# Swapping residues in a nanobody against DNA polymerase III subunit alpha

The target, DNA polymerase III subunit alpha: MASDLMLHEGKMVRIVADFIADKPVRTKRGDYMKFGTFLDVEGSFIDTVHFPPSLKQYPLNTAGIYLIEGKVVLDFGCPSIEVSWIGRMPLKPDPRSE

The starting nanobody binder, numbered sequentially along its chain: QVQLVESGGGLVQAGGSLRLSCAASGFTGRIPIVWWYRQAPGKEREWVAAIYLASGTTWYADSVKGRFTISRDNAKNTVYLQMNSLKPEDTAVYYCNVLTEIRRFLFEDYWGQGTQVTVSA

Co-folded model of the target and the binder:
């Protein structure tokens, strides 16, 4: 189930998932980052990593359903999504705002 | 070949009701999210409502809360927008937008062509 994500290592993914939990941690430099846990549309748990630049632009604090983009990475053999973009539903108030 | 077709638009007097349909066909992947948007002449397109199909969770723009209801049928191929207590300012072309899985872990947006709603005073 979550093993399917492992087959996408190095690839960009874009998924819809329900926010379950986070774990904030400090980096070696003292910056703030988070690990996230989500439940996807097929009922699989999906892990995410939010490095400080991403977390500053896209805070992860609120329960809800998210659209998540990022690259699949392996951390000690466990797959996770290194988040490059994330938005909470209904996320797109106007896709043609320009 | 995928298709997303809105229907149910028309001319109605203020205070009236319409039910829009968004019918999806030819999609091979999951569709977890459906949005309704609208665009009035000379204005930017604005979001109206959304539904997360897995849980049935819904969201509404403030301008339509209490008057519009987004729902789905059990077949999961059609989403509705029930529009009650219509006002002239609801006049617009209404679009549905879906997010569909084109392959595992990859979702992509798809837009319908729109249906006209006109609310006369």
């Amino acid at each position: 189930m979550a093993s399917d994500l492992m087959l996408h290592e190095g690839k960009m993914v874009r998924i819809v998932a329900d926010f379950i939990a986070d774990k904030p941690v400090r980096t070696k430099r003292g910056d703030y980052m988070k690990f996230g846990t989500f439940l996807d549309v097929e009922g699989s748990f999906i892990d995410t990593v939010h490095f400080p630049p991403s977390l500053k632009q896209y805070p992860l604090n609120t329960a809800g359903i998210y659209l998540i983009e990022g690259k699949v990475v392996l951390d000690f053999g466990c797959p996770s999504i290194e988040v490059s973009w994330i938005g909470r539903m209904p996320l797109k108030p106007d896709p043609r705002s320009e | 070949q995928v298709q997303l077709v809105e229907s149910g638009g028309g001319l109605v007097q203020a205070g009236g009701s319409l039910r829009l349909s968004c019918a999806a066909s030819g999609f091979t992947g999951r569709i977890p999210i459906v949005w309704w948007y609208r665009q009035a002449p000379g204005k930017e397109r604005e979001w109206v409502a959304a539904i997360y199909l897995a849980s049935g969770t819904t969201w509404y723009a403030d301008s339509v809360k209490g008057r519009f209801t987004i729902s789905r049928d059990n077949a999961k191929n059609t989403v509705y927008l029930q529009m009650n207590s219509l006002k002239p300012e609801d006049t617009a072309v209404y679009y549905c937008n879906v997010l569909t899985e084109i392959r595992r872990f990859l979702f992509e947006d798809y837009w319908g062509q729109g249906t006209q709603v006109t609310v006369s005073a």

All structures and binding effects here are computed predictions that would need experimental testing.

## Trial 1

Problem: Binder Pro32 rests against target Val16 and Val41, while binder Thr57 has no steady contact. Which way does predicted affinity move with Pro32→Phe and Thr57→Ser?

Solution: Downward. The variant has no reliable bound structure, so contacts cannot explain the loss. The starting design remains the running best.

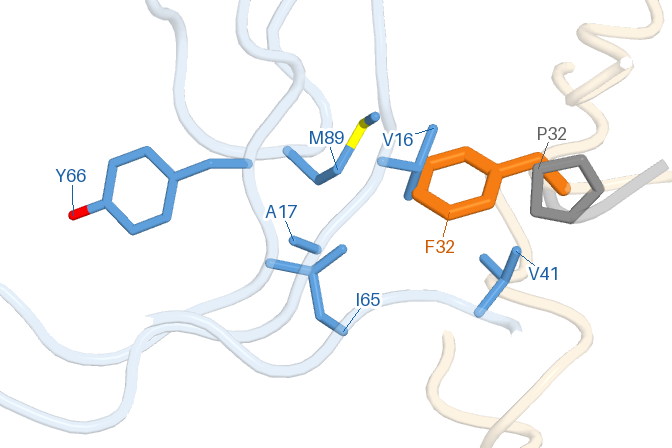
Pro32→Phe overlaid on the earlier pose near target Val16 and Val41, with the old side chain gray, the new one orange and target residues blue. Throughout, dashed lines are the polar contacts of just the one model drawn; the text goes by what most predictions agree on, which may be fewer bonds.

## Trial 2

Problem: Binder Ile33 touches target Val16 and Met89, and binder Arg104 forms a salt bridge with target Asp40. Is the Ile33→Lys, Arg104→Gly variant predicted to bind more strongly?

Solution: No, it appears to bind far more weakly. Its placement is uncertain, but putting a charge against nonpolar residues and deleting a salt bridge could both be costly.

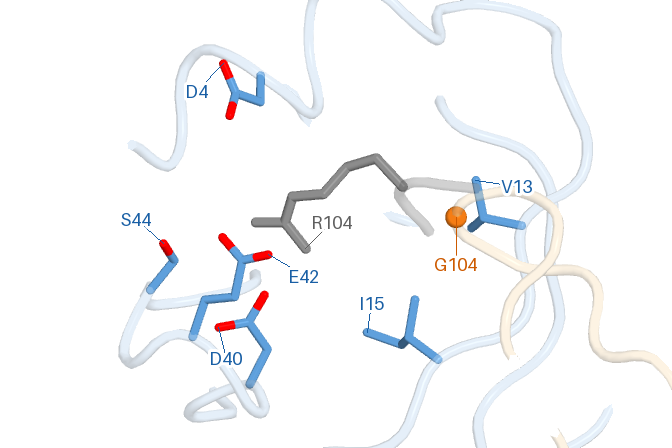
Arg104→Gly overlaid on the earlier pose near target Asp40 and Glu42.

## Trial 3

Problem: Binder Leu99 contacts target Val16, while binder Phe107 lies against target Ile15 and hydrogen-bonds through its backbone to target Arg14. How would you characterise the effect of Leu99→Pro with Phe107→Leu?

Solution: Very unfavourable: predicted binding suffers greatly, and no clear pose emerges. Proline may distort the base of the binder's CDR3 loop, and leucine offers less packing surface than phenylalanine.

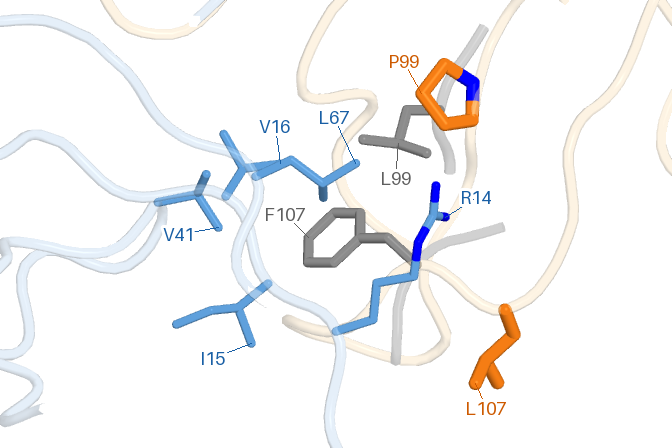
Leu99→Pro and Phe107→Leu overlaid on the earlier pose near target Arg14, Ile15 and Val16.

## Trial 4

Problem: Binder Tyr52 and Phe107 lean on target Ile65 and Ile15, respectively. What do Tyr52→Met and Phe107→Leu do to the strength of the complex?

Solution: They are predicted to weaken it sharply, leaving its geometry unresolved. Both swaps stay hydrophobic but remove a ring, suggesting that shape matters at one or both positions.

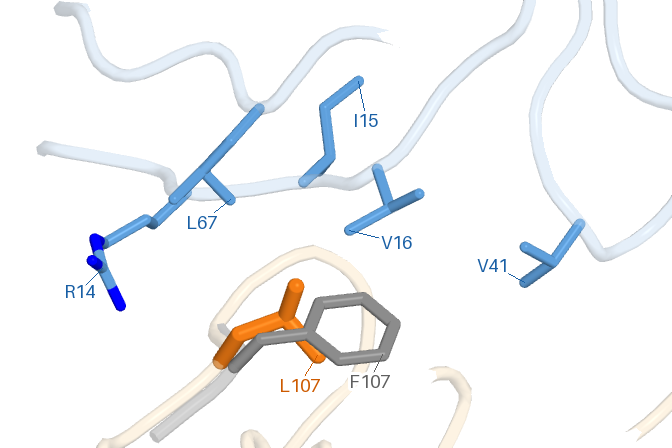
Phe107→Leu beside target Arg14, Ile15 and Val16.

## Trial 5

Problem: Binder Arg30 touches target Val41 and pairs with target Glu42, while binder Pro32 meets target Val16 and Val41. Does the Arg30→Ser, Pro32→Phe variant outperform the running best?

Solution: No, it is predicted to underperform badly. No dependable structure shows why, though losing the salt bridge to Glu42 may contribute.

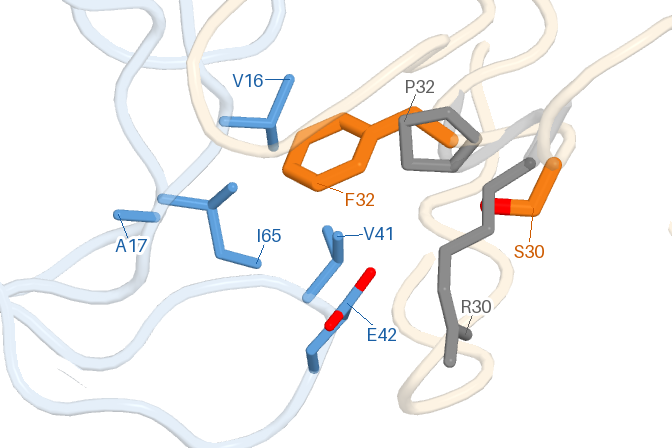
Arg30→Ser and Pro32→Phe overlaid on the earlier pose near target Val16, Val41 and Glu42.

## Trial 6

Problem: Binder Pro32 sits on target Val16 and Val41, and binder Leu106 only grazes target Arg14. Which way does predicted affinity move with Pro32→Phe and Leu106→Ser?

Solution: Upward, and both swaps enter the running best. Phe32 covers the same valines, and Ser106 still grazes Arg14. Binder Arg104 gains a salt bridge to target Asp4, and binder Trp47 reaches target Lys92. Binder Arg30 loses its packing against Val41, and binder Phe107 its backbone-to-backbone bond with Arg14.

Phe32 also appears in two losing variants, so its partner swap seems to matter. Serine may suit a position with little target contact better than greasy leucine does.

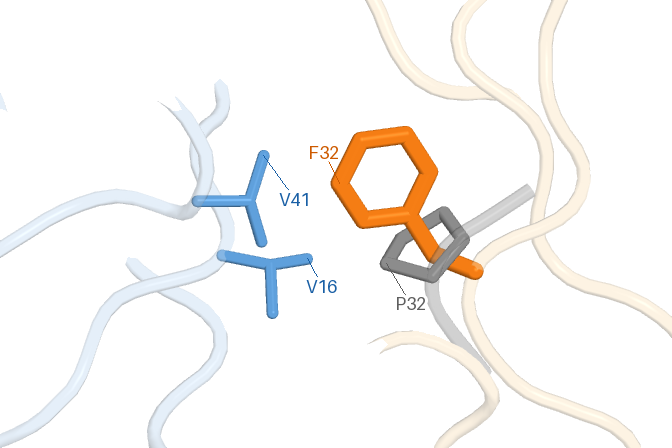
Pro32→Phe beside target Val16 and Val41.

## Trial 7

Problem: Binder Phe105 nestles among target Asp4, Leu5, His8, Val13 and Ile15, while binder Asp109 brushes target Arg96 and Ser97. Is the Phe105→Ala, Asp109→Ser variant predicted to bind more strongly?

Solution: No, it appears to bind much more weakly and cannot be placed reliably. Alanine probably leaves a gap where the ring lies between the target's helix and strand, although either swap could contribute.

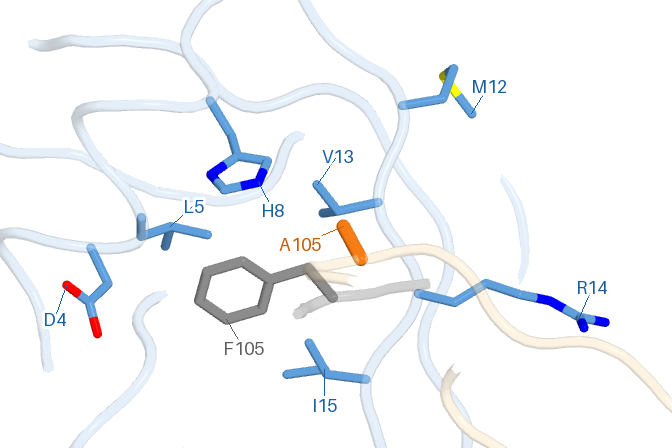
Phe105→Ala overlaid on the earlier pose near target Leu5, His8, Val13 and Ile15.

## Trial 8

Problem: Binder Leu99 now touches target Leu67, and binder Phe105 occupies the pocket between helix and strand. How would you characterise the effect of Leu99→Phe with Phe105→Gly?

Solution: Strongly unfavourable for predicted binding. The new contacts are uncertain, but glycine would vacate the pocket and loosen the loop, while a ring at position 99 might crowd its neighbours.

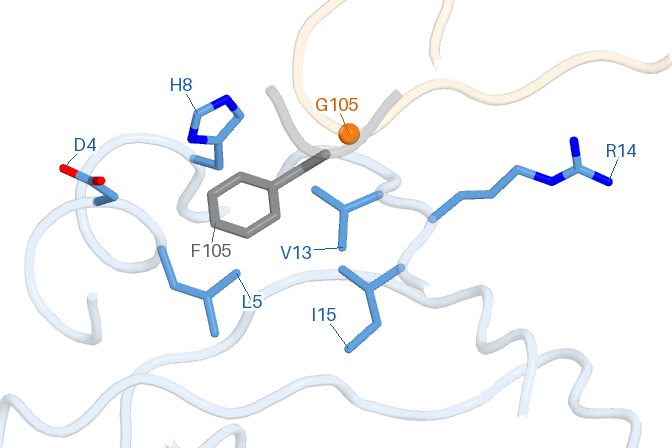
Phe105→Gly overlaid on the earlier pose near target Leu5, His8 and Ile15.

## Trial 9

Problem: Binder Ile33 contacts target Met89, and binder Phe105 fills the pocket by target Leu5. What do Ile33→Val and Phe105→Leu do to the strength of the complex?

Solution: They are expected to weaken it, and no trustworthy pose results. Both replacements are nonpolar but smaller, so looser packing is a plausible cause.

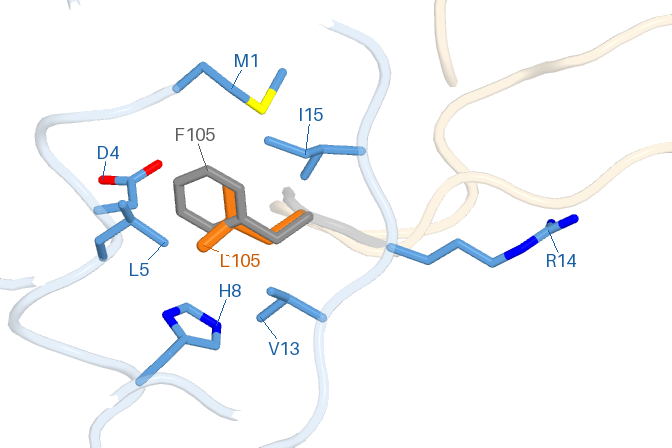
Phe105→Leu beside target Leu5, His8, Val13 and Ile15.

## Trial 10

Problem: Binder Tyr52 spans target Val16, Val41 and Ile65, while binder Arg104 bridges to target Asp4 and Asp40. Does the Tyr52→Ile, Arg104→His variant outperform the running best?

Solution: No, its predicted binding falls far short, with no settled structure. Histidine is shorter than arginine and mostly neutral, so it probably cannot keep the salt bridges. Isoleucine also lacks tyrosine's broad face.

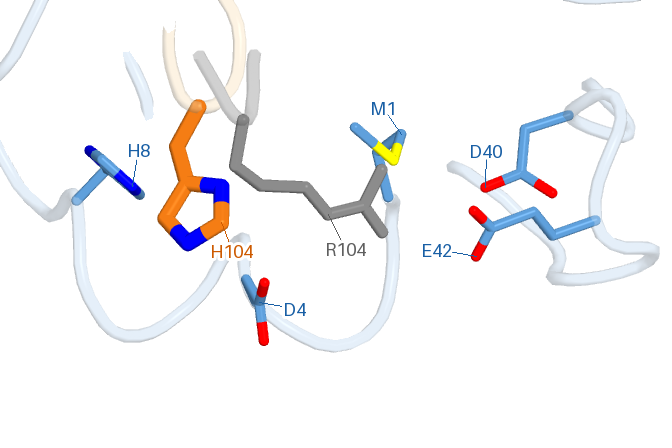
Arg104→His beside target Asp4, Asp40 and Glu42.

## Trial 11

Problem: Binder Phe32 covers target Val16 and Val41, and binder Trp59 lies across target Ile65, Met89 and Pro90. Which way does predicted affinity move with Phe32→Tyr and Trp59→Leu?

Solution: Steeply downward. The bound arrangement is unclear, but leucine may cover too little of this nonpolar patch, and tyrosine's hydroxyl may sit poorly beside the valines.

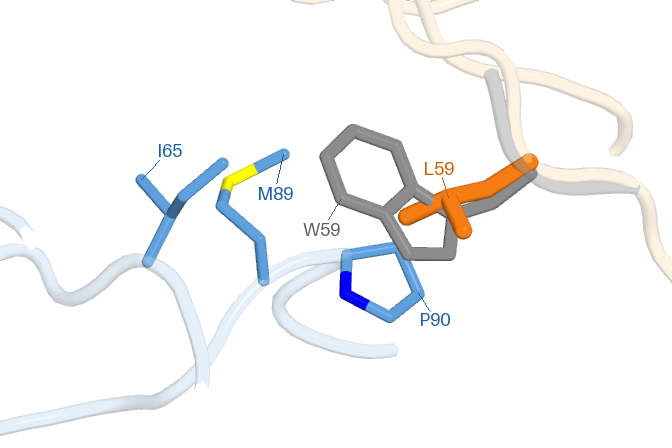
Trp59→Leu overlaid on the earlier pose near target Ile65, Met89 and Pro90.

## Trial 12

Problem: Binder Ala54 and Ser106 make only glancing contact with target Val41 and Arg14, respectively. Is the Ala54→Pro, Ser106→Asp variant predicted to bind more strongly?

Solution: Yes, it appears to bind far more strongly and becomes the running best. Pro54 settles against Val41, while Asp106 still only skims Arg14. Binder Trp47 loses its contact with target Lys92, and binder Arg104 its bridge to target Asp4.

Proline may add nonpolar packing and stiffen the binder's CDR2 loop. Aspartate may be attracted to Arg14's positive charge even without a salt bridge. Neither swap is tested alone, so the credit cannot be divided.

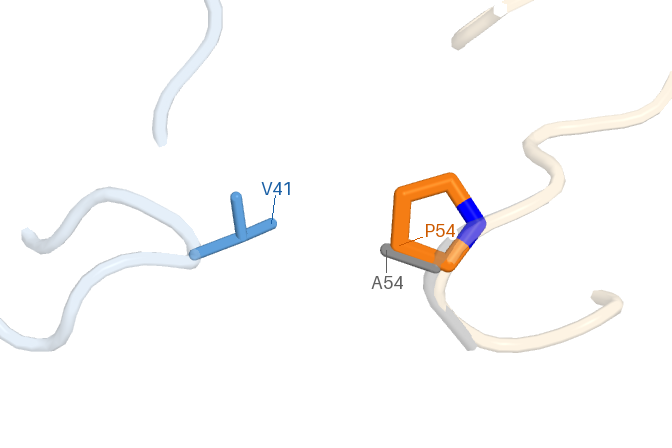
Ala54→Pro beside target Val41.

## Trial 13

Problem: Binder Tyr52 touches target Val16 and Ile65, and binder Phe105 remains in its pocket. How would you characterise the effect of Tyr52→Asn with Phe105→Tyr?

Solution: Very unfavourable: computed binding suffers heavily, and no convincing pose is found. Both swaps add polarity at largely nonpolar sites, where shedding water may cost more than new contacts repay.

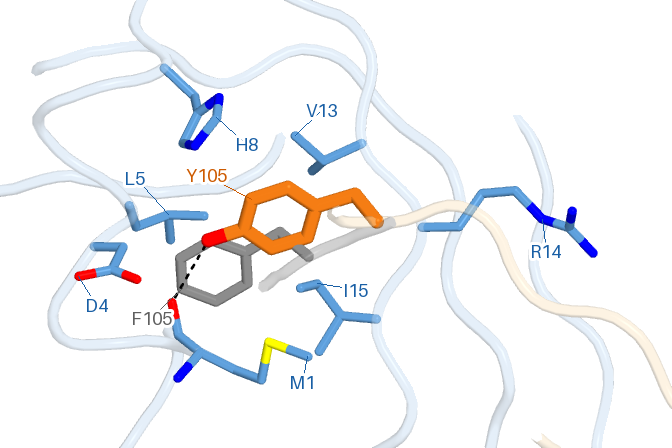
Phe105→Tyr beside target Leu5, His8, Val13 and Ile15.

## Trial 14

Problem: Binder Arg104 pairs with target Asp40, touches target Glu42 and hydrogen-bonds to target Ser44, next to the pocket holding binder Phe105. What do Arg104→Pro and Phe105→Gly do to the strength of the complex?

Solution: They are predicted to weaken it greatly. The variant's position is uncertain, but it probably forfeits both the charge pairing and the pocket packing, and the loop may change shape.

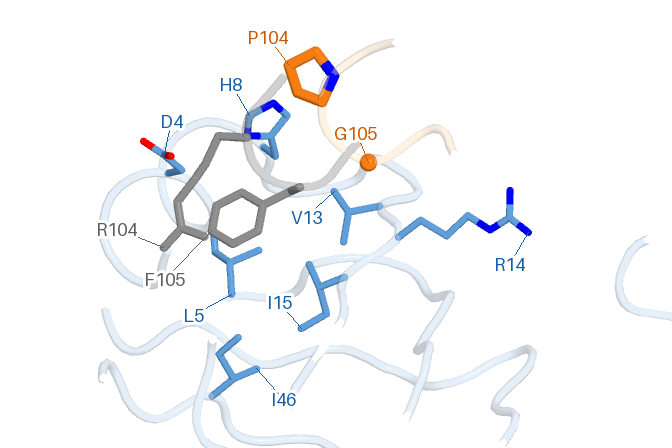
Arg104→Pro and Phe105→Gly beside target Asp4, Leu5, His8 and Ile15.

## Trial 15

Problem: Binder Arg30 now only brushes target Val41, while binder Phe32 contacts target Val16 and Val41. Does the Arg30→Ser, Phe32→Tyr variant outperform the running best?

Solution: No, it is predicted to underperform. Ser30 makes no lasting contact, and Tyr32 keeps Val41 but loses Val16. Binder Phe105 gains target Ile46 and binder Asp109 pairs with target Arg14, apparently without compensating. The added hydroxyl may shift the ring off Val16, though losing the arginine could also matter.

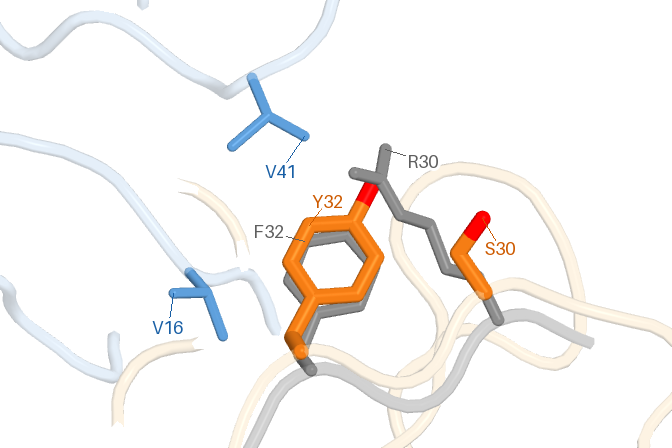
Arg30→Ser and Phe32→Tyr with target Val16 and Val41.

## Trial 16

Problem: Binder Trp59 covers target Ile65, Met89 and Pro90, and binder Asp106 lightly touches target Arg14. Which way does predicted affinity move with Trp59→Tyr and Asp106→Leu?

Solution: Downward. Tyr59 keeps Met89 and Pro90 but loses Ile65, Leu106 still only grazes Arg14, and binder Phe105 gains target Ile46. The smaller ring, the loss of negative charge near Arg14, or both may be responsible.

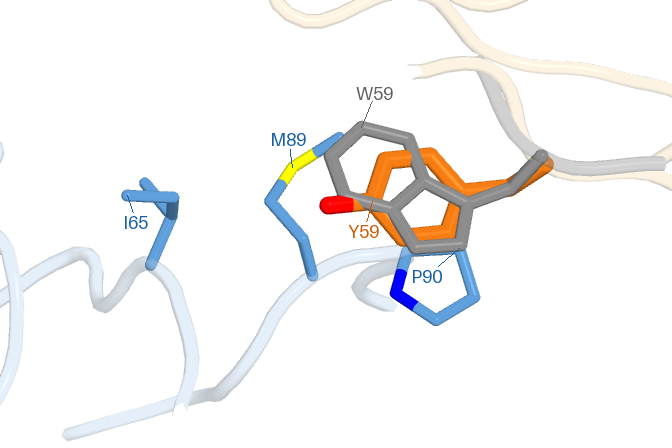
Trp59→Tyr with target Ile65, Met89 and Pro90.

## Trial 17

Problem: Binder Phe105 fills its pocket, while binder Phe107 lies along target Arg14, Ile15 and Val16. Is the Phe105→Gly, Phe107→Tyr variant predicted to bind more strongly?

Solution: No, it appears to bind far more weakly, without a well-defined pose. An emptied pocket would fit the other Gly105 variants, although the new hydroxyl at position 107 may add to the loss.

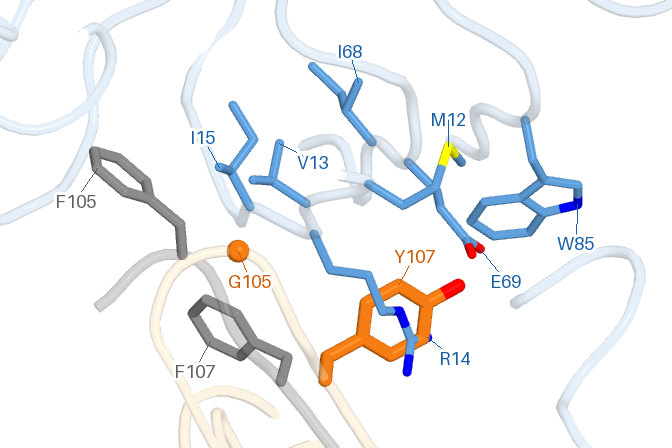
Phe105→Gly and Phe107→Tyr overlaid on the earlier pose near target Val13, Arg14 and Ile15.

## What this target wants from a binder

The best design overall comes from trial 12. It differs from the start by Pro32→Phe, Ala54→Pro and Leu106→Asp and is predicted to bind far better, with moderate confidence in its modelled interface.

Its sequence: QVQLVESGGGLVQAGGSLRLSCAASGFTGRIFIVWWYRQAPGKEREWVAAIYLPSGTTWYADSVKGRFTISRDNAKNTVYLQMNSLKPEDTAVYYCNVLTEIRRFDFEDYWGQGTQVTVSA

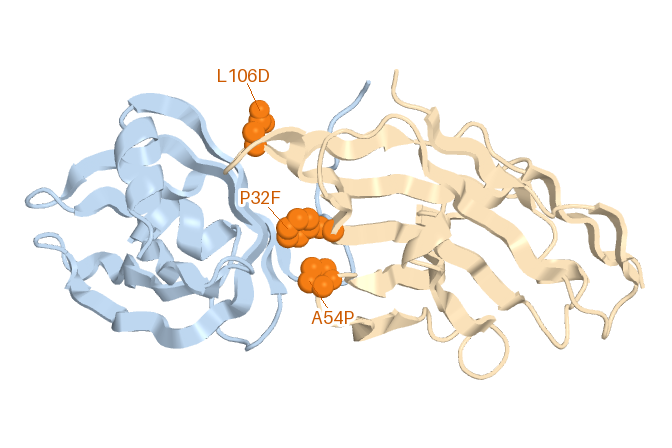
The final complex, with the target pale blue, the binder pale orange and the side chains that differ from the start as orange spheres.

Because the swaps come in pairs, preferences at single positions are inferences. In the binder's CDR3, the predictions favour Phe105 in the pocket lined by target Leu5, His8, Val13 and Ile15, and Phe107 along target Arg14 to Val16. Both binder residues also hydrogen-bond to Arg14 through their backbones. They favour a long, positive Arg104 facing target Asp40, and a polar or acidic residue at binder position 106.

Across the target's nonpolar surface of Val16, Val41, Ile65, Met89 and Pro90, the predictions favour the binder's broad rings at Phe32, Tyr52 and Trp59, with compact packing from Ile33 and Pro54. Binder Trp35 and Trp47 also contact this surface but are never varied, and binder Leu99 meets target Leu67.

The predictions argue against shrinking these rings, placing charges or extra hydroxyls against the nonpolar patches, removing the positive charge at binder position 104, and putting glycine or proline at the tested CDR3 contact positions.